# Reading a minibinder's interface with ScdA, side chain by side chain

Let's begin with the surface the binder covers. It is a helical face of ScdA, the iron-sulfur cluster repair protein of Staphylococcus epidermidis, where a small patch of leucine and valine lies among acidic side chains, several amides and a lysine.

Here is the target: MITKEDIVADVVTDYPKSADIFRNAGIDFCCGGQESIASAVNHKPNIDLNSLLNKLNHIDNTEGNSTINPKFLNVESLIQYIQSAYHETLKEEFKNLTPYMTKLAKVHGPSHPYLLKLQDLYREFRDSMLDHIRKEDEEDFPKLIQYSQGQDVQNIKIILEDLINDHEDTGQLLNVMNQLTSDYQTPEEACGTWKLVYQRLQNIERQTHQHVHLENHVLFKKVS

And here is our starting minibinder, 65 residues long: NRARLEARLRRYIRVMRILAEIGSPDFDAEAEQTIRLARRQPVLRPYLGAVEREADELREAIARM

Predicted complex (target, then binder):
């Protein structure tokens, strides 16, 4: 039973479906989340604590037999999971989504100038995430694996701090994109491309929050 | 690595400006983070005064919305 004293990030680790509940409530579980549910709700004037706890305690966990909790994976296996589930899928999504973002900005940007700002933010997010992922895959994650195997890895603490800072910056970009689009709400007259872009950007937001949570609160704990 | 830190500060300032433009309740938190980046990094400290002045100007603009 989830209570108001439980730590937000730990609830997401043990109950992955809770991530959407916290995200919809505006509660940070990825870059933050090291506070109790009660504390997090105290900062949110529009959130009813009892309603939130009811949603959390009614999560359907009947599918849990086919889902492995990532906290039980060793460092190397967890890294392989992150790379497959998040790094490779995000690279492919950027490849597929970028042309539609460009089209949306070109077609509707003149009459809706904020879409030009959205395109700029999208490009910044994409480029910074691709560089972050490359750095993790090619440089930092191999060192985390070596450290977990007992090898002497200098600067492990600096490596983790730099990665956490990248996650903070990523979170800032996602937040401003979300606010610029009013939580990815299309206007009533929006064409199919507009709706498609917003839906896929919202999915990227969800996946990146899960991705950052898994690194900050599961992987980095295993090597710190 | 001066160039990397300057690029990061420019990004923070751009985000701060967009949040001000839309009247976001998150503006103060972003402005604080932007000022903190400039204050804590010696190579960015020459920009601190300008960042603080711009944050104040943007805050005043939000108040007039």
């Amino acid at each position: 039973m989830i209570t108001k004293e439980d730590i937000v990030a730990d609830v997401v680790t043990d109950y992955p479906k809770s991530a959407d509940i916290f995200r919809n409530a505006g509660i940070d579980f990825c870059c933050g989340g090291q506070e109790s549910i009660a504390s997090a709700v105290n900062h949110k004037p529009n959130i009813d604590l009892n309603s939130l706890l009811n949603k959390l305690n009614h999560i359907d966990n009947t599918e849990g037999n086919s889902t492995i909790n990532p906290k039980f994976l060793n460092v190397e296996s967890l890294i392989q999971y992150i790379q497959s589930a998040y790094h490779e899928t995000l690279k492919e999504e950027f490849k597929n989504l970028t042309p539609y973002m460009t089209k949306l900005a070109k077609v509707h940007g003149p009459s809706h100038p904020y879409l030009l700002k959205l395109q700029d933010l999208y490009r910044e997010f994409r480029d910074s995430m691709l560089d972050h992922i490359r750095k993790e895959d090619e440089e930092d994650f191999p060192k985390l694996i070596q450290y977990s195997q007992g090898q002497d890895v200098q600067n492990i603490k600096i490596i983790l701090e730099d990665l956490i800072n990248d996650h903070e910056d990523t979170g800032q970009l996602l937040n401003v994109m979300n606010q610029l689009t009013s939580d990815y709400q299309t206007p009533e007259e929006a064409c199919g491309t507009w709706k498609l872009v917003y839906q896929r950007l919202q999915n990227i937001e969800r996946q990146t929050h899960q991705h950052v949570h898994l690194e900050n609160h599961v992987l980095f704990k295993k090597v710190s | 690595n001066r160039a990397r830190l300057e690029a990061r500060l420019r990004r923070y300032i751009r985000v701060m400006r967009i949040l001000a433009e839309i009247g976001s309740p998150d503006f103060d938190a972003e402005a604080e983070q932007t000022i903190r980046l400039a204050r804590r990094q010696p190579v960015l400290r020459p920009y601190l005064g300008a960042v603080e002045r711009e944050a104040d100007e943007l805050r005043e603009a939000i108040a007039r919305m």

The target's hydrophobic patch consists of Leu121, Leu173, Val176 and Leu180, and its charged neighbours include Lys117, Glu124 and Asp169. The binder lays its first helix across this face, while the following loop and second helix reach Asn175 and Gln179. Throughout, residues numbered above 100 belong to the target, and the rest to the binder.

All the structures and binding outcomes here are computational estimates, and none has been measured. Each trial mutates the best design so far, which we call the parent, and is ranked against it.

## 1. Arg11→Lys, Ile18→Val and Glu30→Tyr

Introducing Arg11→Lys, Ile18→Val and Glu30→Tyr into the binder decreases its predicted affinity. On the first helix, Arg11 forms salt bridges with both Glu124 and Asp169 and rests against Leu173. Lysine keeps Glu124 and finds a hydrogen bond to Ser128, but gives up the other two. Val18 touches Leu121 and Val176 just as isoleucine does. On the second helix, Tyr30 gains a hydrogen bond to Gln172, and elsewhere Arg4 pairs with Asp166.

Losing arginine's broad charged head may be the cost, but with three mutations we cannot assign blame. We keep the parent.

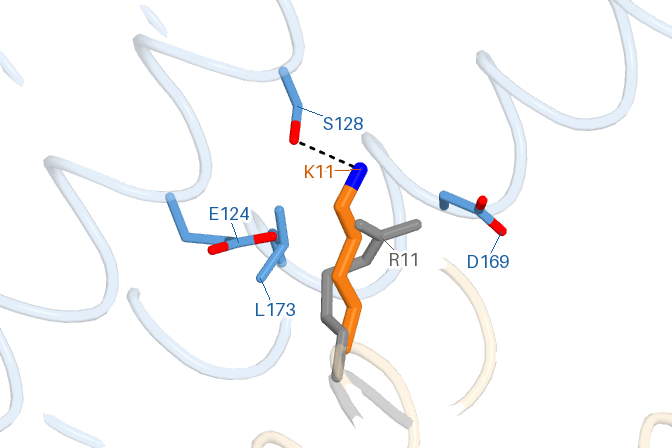
Arg11→Lys, with the old side chain in gray, the new one in orange, and the target's Glu124, Ser128, Asp169 and Leu173 in blue. In every panel, a dashed line is a polar contact in that particular model; a bond that most other predictions lack is treated as absent in the text.

## 2. Gln33→Asp

Now look at Gln33→Asp, where the prediction is essentially no change in binding. Gln33, on the second helix, only grazes Gln172, and aspartate makes no lasting contact. There seems to be little here to lose, and the parent stays.

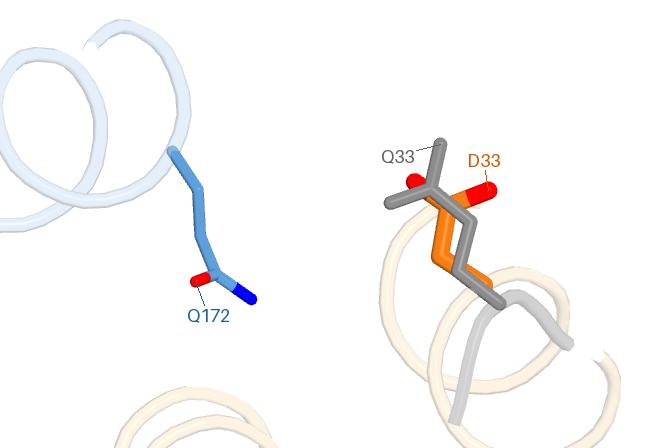
Gln33→Asp, shown with the target's Gln172.

## 3. Ala3→Arg

Adding Ala3→Arg to the binder should make binding slightly tighter. Position 3 lies near the start of the first helix, and neither side chain holds on to the target, so the contacts do not explain this small gain. We carry Arg3 forward.

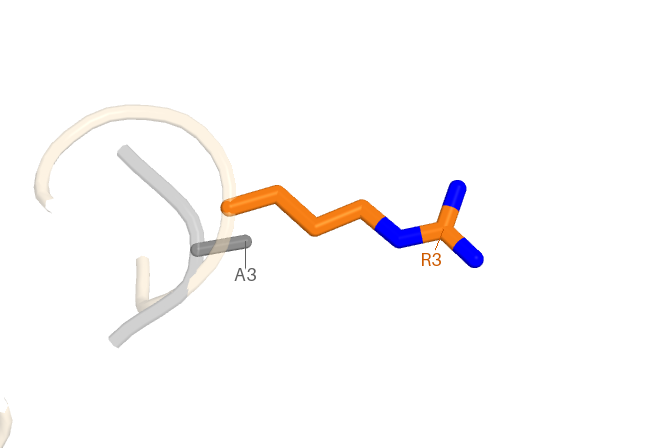
Ala3→Arg, with no target residue near enough to draw.

## 4. Ile18→Thr

Under Ile18→Thr, predicted affinity holds steady. Isoleucine lies against Leu121 and Val176, while the smaller, more polar threonine keeps Val176 and trades Leu121 for Lys117. Around it, Arg14 settles against Leu121 and Ile22 against Leu180, but Arg11 loses its salt bridge to Glu124. These gains and losses may simply cancel, and the parent keeps isoleucine.

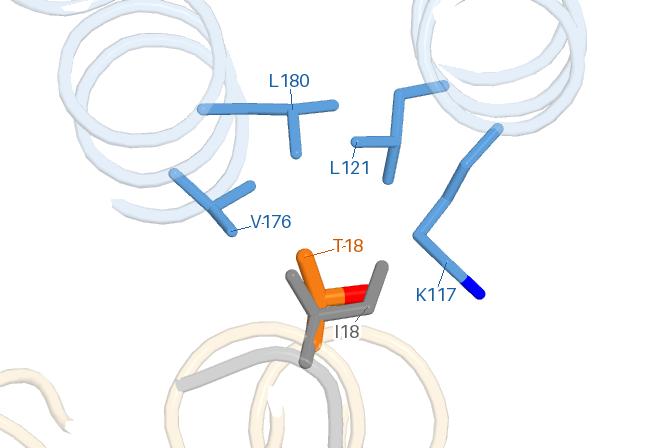
Ile18→Thr among the target's Lys117, Leu121, Val176 and Leu180.

## 5. Glu30→Thr

The Glu30→Thr variant should bind about as well as the parent. In this parent, Glu30 leans on Gln172 and forms a hydrogen bond with it, whereas the shorter threonine hardly reaches it. That suggests the bond is worth little, as is common where water can take its place. Glu30 stays.

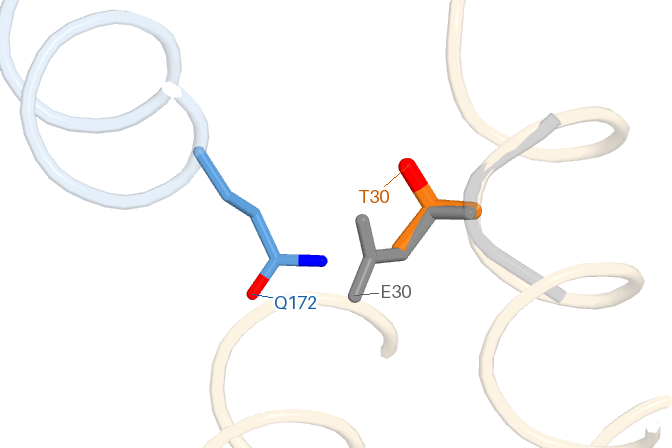
Glu30→Thr beside the target's Gln172.

## 6. Tyr12→Lys

Introducing Tyr12→Lys lowers the binder's computed affinity. Tyr12, on the first helix, lays its ring against Asp169 and Gln172 and makes a hydrogen bond to Asp169. You might expect lysine to pair with that aspartate, but here it only brushes it. Arg11 also loses its hold on Asp169 and Leu173, and a new contact between Arg8 and Asn165 apparently cannot compensate. We stay with the parent.

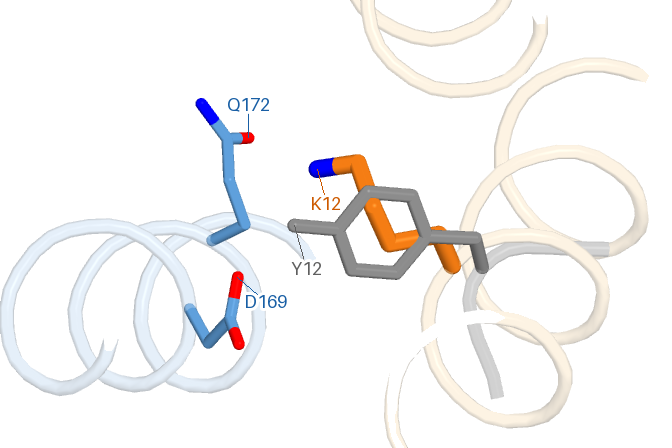
Tyr12→Lys with the target's Asp169 and Gln172.

## 7. Arg14→Leu

Next comes Arg14→Leu, and the prediction is stronger binding. Arg14, on the first helix, makes a salt bridge with Glu124. Leucine instead nestles against Asp120, Leu121 and Glu124. Nearby, Ile18 gains contact with Lys117, and Arg11 shifts to Ser128, letting go of Leu173 and both its salt bridges.

So the design improves while giving up charge pairs. A likely reason is that exposed salt bridges compete with water, whereas leucine covers Leu121 and the carbon portions of the neighbouring acids. Leu14 joins the parent.

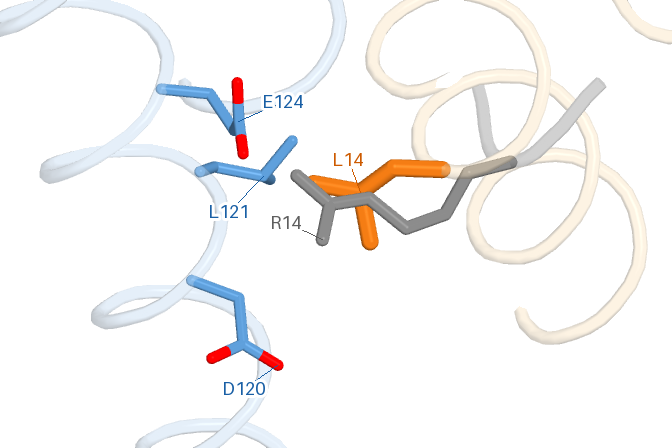
Arg14→Leu with the target's Asp120, Leu121 and Glu124.

## 8. Ile18→Thr

Under Ile18→Thr, now made alongside Leu14, predicted affinity goes up. Threonine keeps isoleucine's contacts with Lys117 and Val176 and exchanges Leu121 for Leu180, while Val15 picks up Leu173.

This same mutation is neutral in trial 4, and the two parents differ only at position 14. Perhaps, with leucine covering Leu121, a smaller residue at 18 lets the helix seat more comfortably. We carry Thr18 forward.

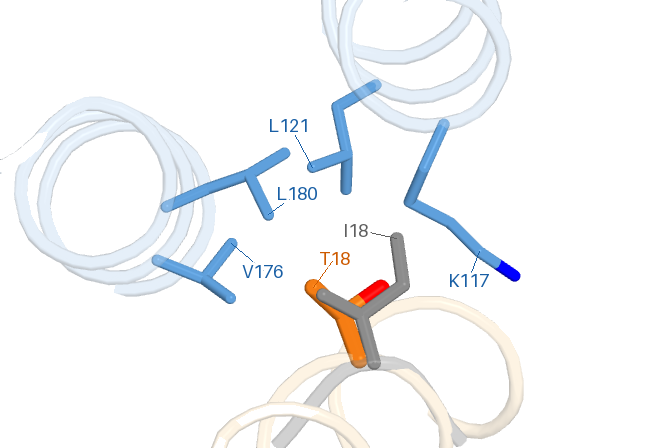
Ile18→Thr, drawn with Lys117, Leu121, Val176 and Leu180 of the target.

## 9. Gln33→Val

The Gln33→Val variant is expected to bind about as tightly as the parent. Neither glutamine nor valine makes a stable contact, so the added hydrophobic surface presumably has nothing to cover. The binder's Arg10 loses a salt bridge to Glu124 at no evident cost. We keep Gln33.

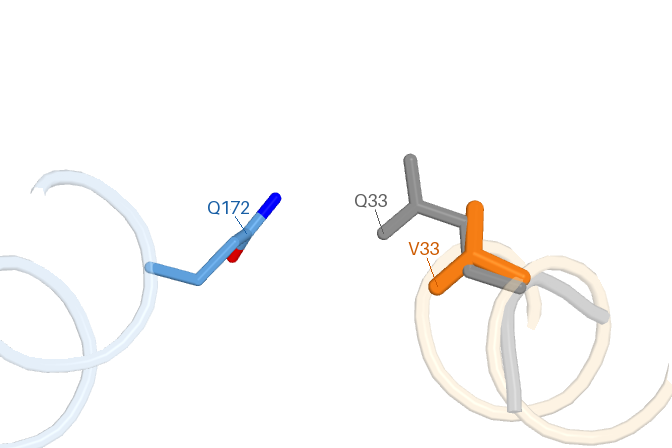
Gln33→Val, shown with the target's Gln172.

## 10. Gln33→Ser

Introducing Gln33→Ser leaves modelled affinity about the same. Serine, like glutamine, has no steady partner on the target. Elsewhere, Arg10 loses its bridge to Glu124, Leu14 slips off Asp120, and Thr18 off Leu180, which suggests that some contacts can come and go with little consequence. The parent is unchanged.

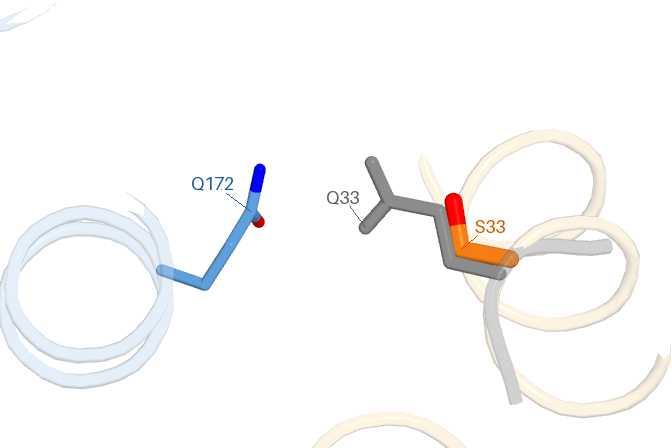
Gln33→Ser, shown with the target's Gln172.

## 11. Arg8→Asn, Thr18→Glu and Ser24→Thr

Now take Arg8→Asn, Thr18→Glu and Ser24→Thr together. The prediction is far weaker binding. In the parent, Arg8 pairs with Asp169, Thr18 sits against Lys117, Val176 and Leu180, and Ser24 in the loop forms a hydrogen bond to Gln179.

The variant cannot be placed reliably on the target, so we have no new contacts to read. Pushing a charged glutamate into the hydrophobic patch is a plausible cause, but either of the other mutations could contribute. None is kept.

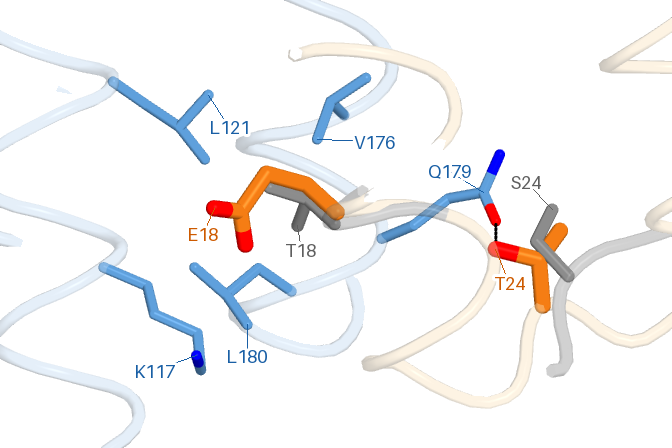
Thr18→Glu and Ser24→Thr with the target's Lys117, Leu121, Val176, Gln179 and Leu180.

## 12. Arg4→Tyr, Tyr12→Lys and Val15→Ala

Adding Arg4→Tyr, Tyr12→Lys and Val15→Ala, all on the first helix, should make binding slightly tighter. Position 4 trades a salt bridge with Asp131 for a hydrogen bond to Asp166. Lys12 replaces tyrosine's hydrogen bond and packing at Asp169 with a salt bridge. Ala15 loses Leu173 and scarcely reaches Val176. Meanwhile Arg11 regains its bridge to Glu124, Ile22 meets Leu180, and Glu30 leans on Gln172.

Remember that Tyr12→Lys alone hurts in trial 6, where that salt bridge to Asp169 does not form. Its changed surroundings may now allow the pairing, though no single mutation can take the credit. All three go forward.

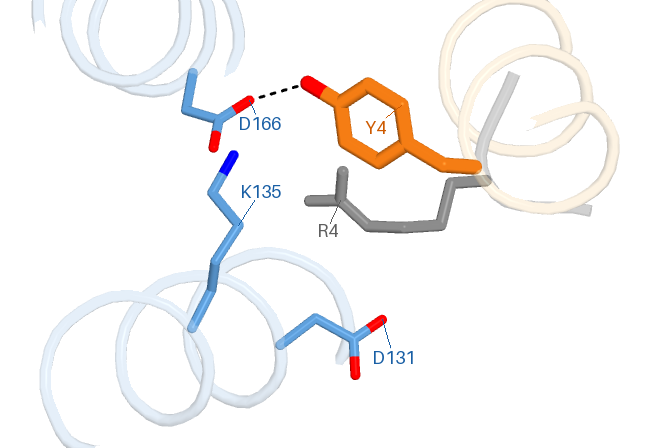
Arg4→Tyr with the target's Asp131, Lys135 and Asp166.

## 13. Arg3→Ala

Under Arg3→Ala, computed affinity holds steady. Again, neither residue engages the target. Undoing the mutation from trial 3 costs nothing apparent, so its slight benefit may be marginal or specific to that earlier parent. Arg3 remains.

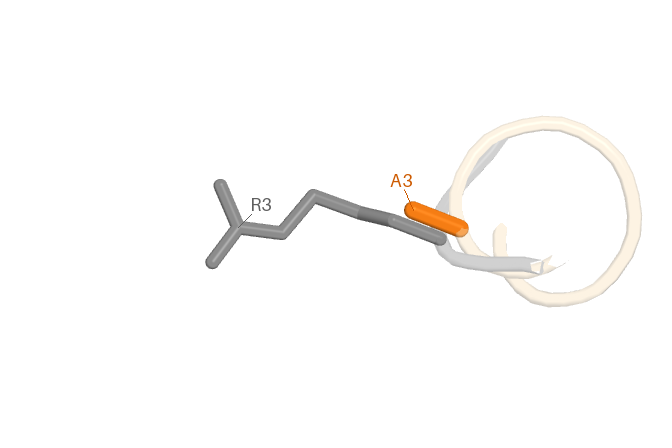
Arg3→Ala, with no target residue close enough to show.

## 14. Arg8→Gln

The Arg8→Gln variant should bind as well as the parent, or nearly so. Both side chains lie against Asp169, with glutamine offering a hydrogen bond in place of the salt bridge. A neutral donor seems sufficient, perhaps because Lys12 already supplies a positive partner for that aspartate. We keep Arg8.

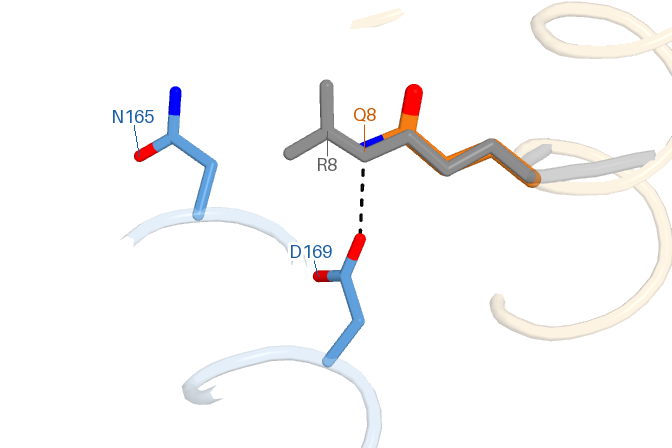
Arg8→Gln with the target's Asn165 and Asp169.

## 15. Glu21→Trp

Introducing Glu21→Trp decreases predicted affinity. Glu21, near the end of the first helix, forms a salt bridge with Lys117. Tryptophan gives that up to lie against Tyr114 and Leu180. Tyr4 and Arg8 gain contacts with Asp162 and Asn165, respectively, but packing is lost between Arg11 and Glu124, Leu14 and Asp120, and Thr18 and Leu180.

The missing charge pair, a helix nudged by the bulky ring, or both could be responsible. Glu21 stays.

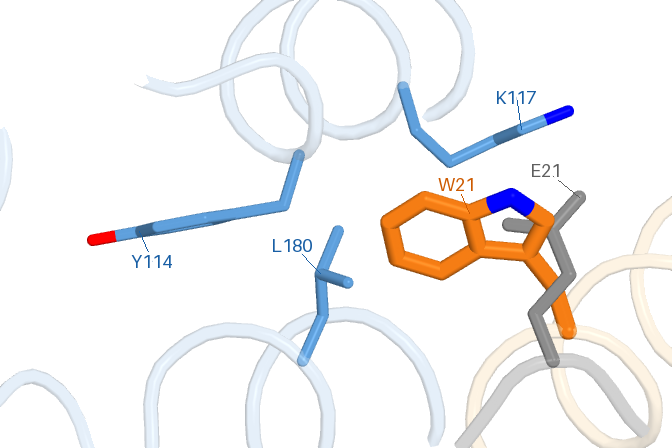
Glu21→Trp with the target's Tyr114, Lys117 and Leu180.

## 16. Arg11→Thr

We turn to Arg11→Thr, which is predicted to reduce binding. Arginine stretches across Glu124 and Ser128 and pairs with the glutamate's charge. Threonine makes a hydrogen bond to Glu124 and touches Leu173, but further along the helix Leu14 loses Asp120, and both Thr18 and Ile22 lose Leu180.

Since trial 7 improves even as Arg11 loses its salt bridges, arginine's reach and shape may matter as much as its charge. We keep it.

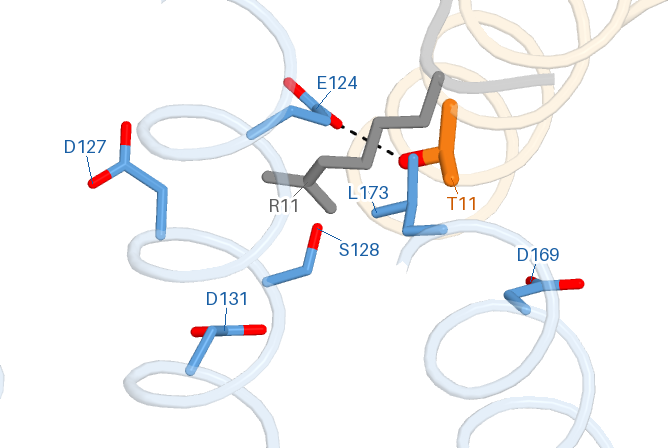
Arg11→Thr amid target residues including Glu124, Ser128, Asp169 and Leu173.

## 17. Tyr4→Arg

Adding Tyr4→Arg to the binder should make no real difference to binding. Tyrosine's hydrogen bond to Asp166 gives way to salt bridges with Asp131 and Asp166, and Arg11 gains a hydrogen bond to the backbone of Glu124. But Arg4 also presses against the positively charged Lys135, and that repulsion may offset the gains. Tyr4 stays.

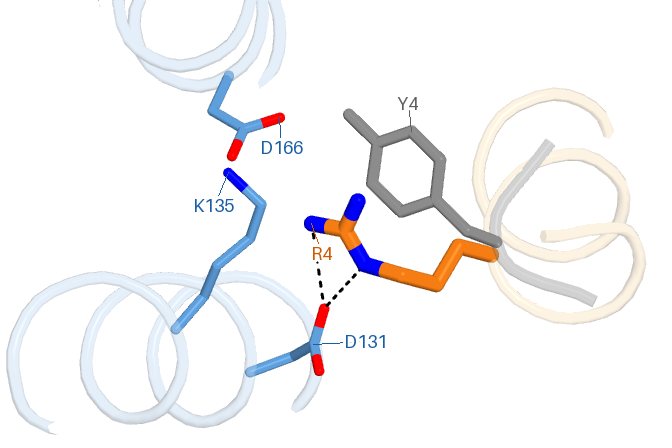
Tyr4→Arg with the target's Asp131, Lys135 and Asp166.

## What this surface asks of a binder

The best design overall is the one from trial 12, and it is predicted to bind far better than the start. It carries Ala3→Arg, Arg4→Tyr, Tyr12→Lys, Arg14→Leu, Val15→Ala and Ile18→Thr, and its interface is modelled with confidence.

Here is its sequence: NRRYLEARLRRKILAMRTLAEIGSPDFDAEAEQTIRLARRQPVLRPYLGAVEREADELREAIARM

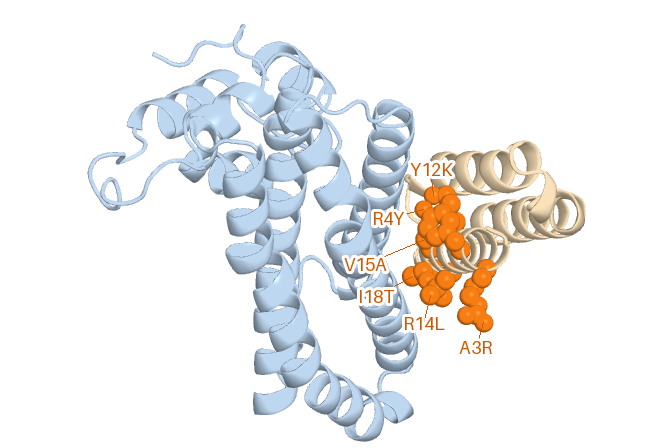
The whole final complex, with the target in pale blue, the binder in pale orange, and side chains that differ from the start as orange spheres.

So what do the predictions favor? They favor a first helix that covers the hydrophobic patch with modestly sized side chains: leucine at 14 against Leu121 and, given that leucine, threonine at 18 against Val176 and Leu180. Leu19 and Ile22 complete the cover, although we never vary them.

Around that core, they favor complementary polar partners: arginine at 11 across Glu124 and Ser128, glutamate at 21 facing Lys117, and positive charges or hydrogen bond donors at 8 and 12 that actually reach Asp169. Ser24 and Asp26 supply hydrogen bonds to the target's amides in both the starting and final designs, though neither is tested alone. Positions 3, 4, 30 and 33 make little difference when changed singly.

The predictions argue against shortening Arg11 to threonine, replacing Glu21 with a bulky aromatic, or removing Tyr12 without a replacement that engages Asp169. More tentatively, they warn against a negative charge at 18. And because the effects at 12 and 18 appear to depend on their neighbours, judge each side chain in the helix it will actually sit in.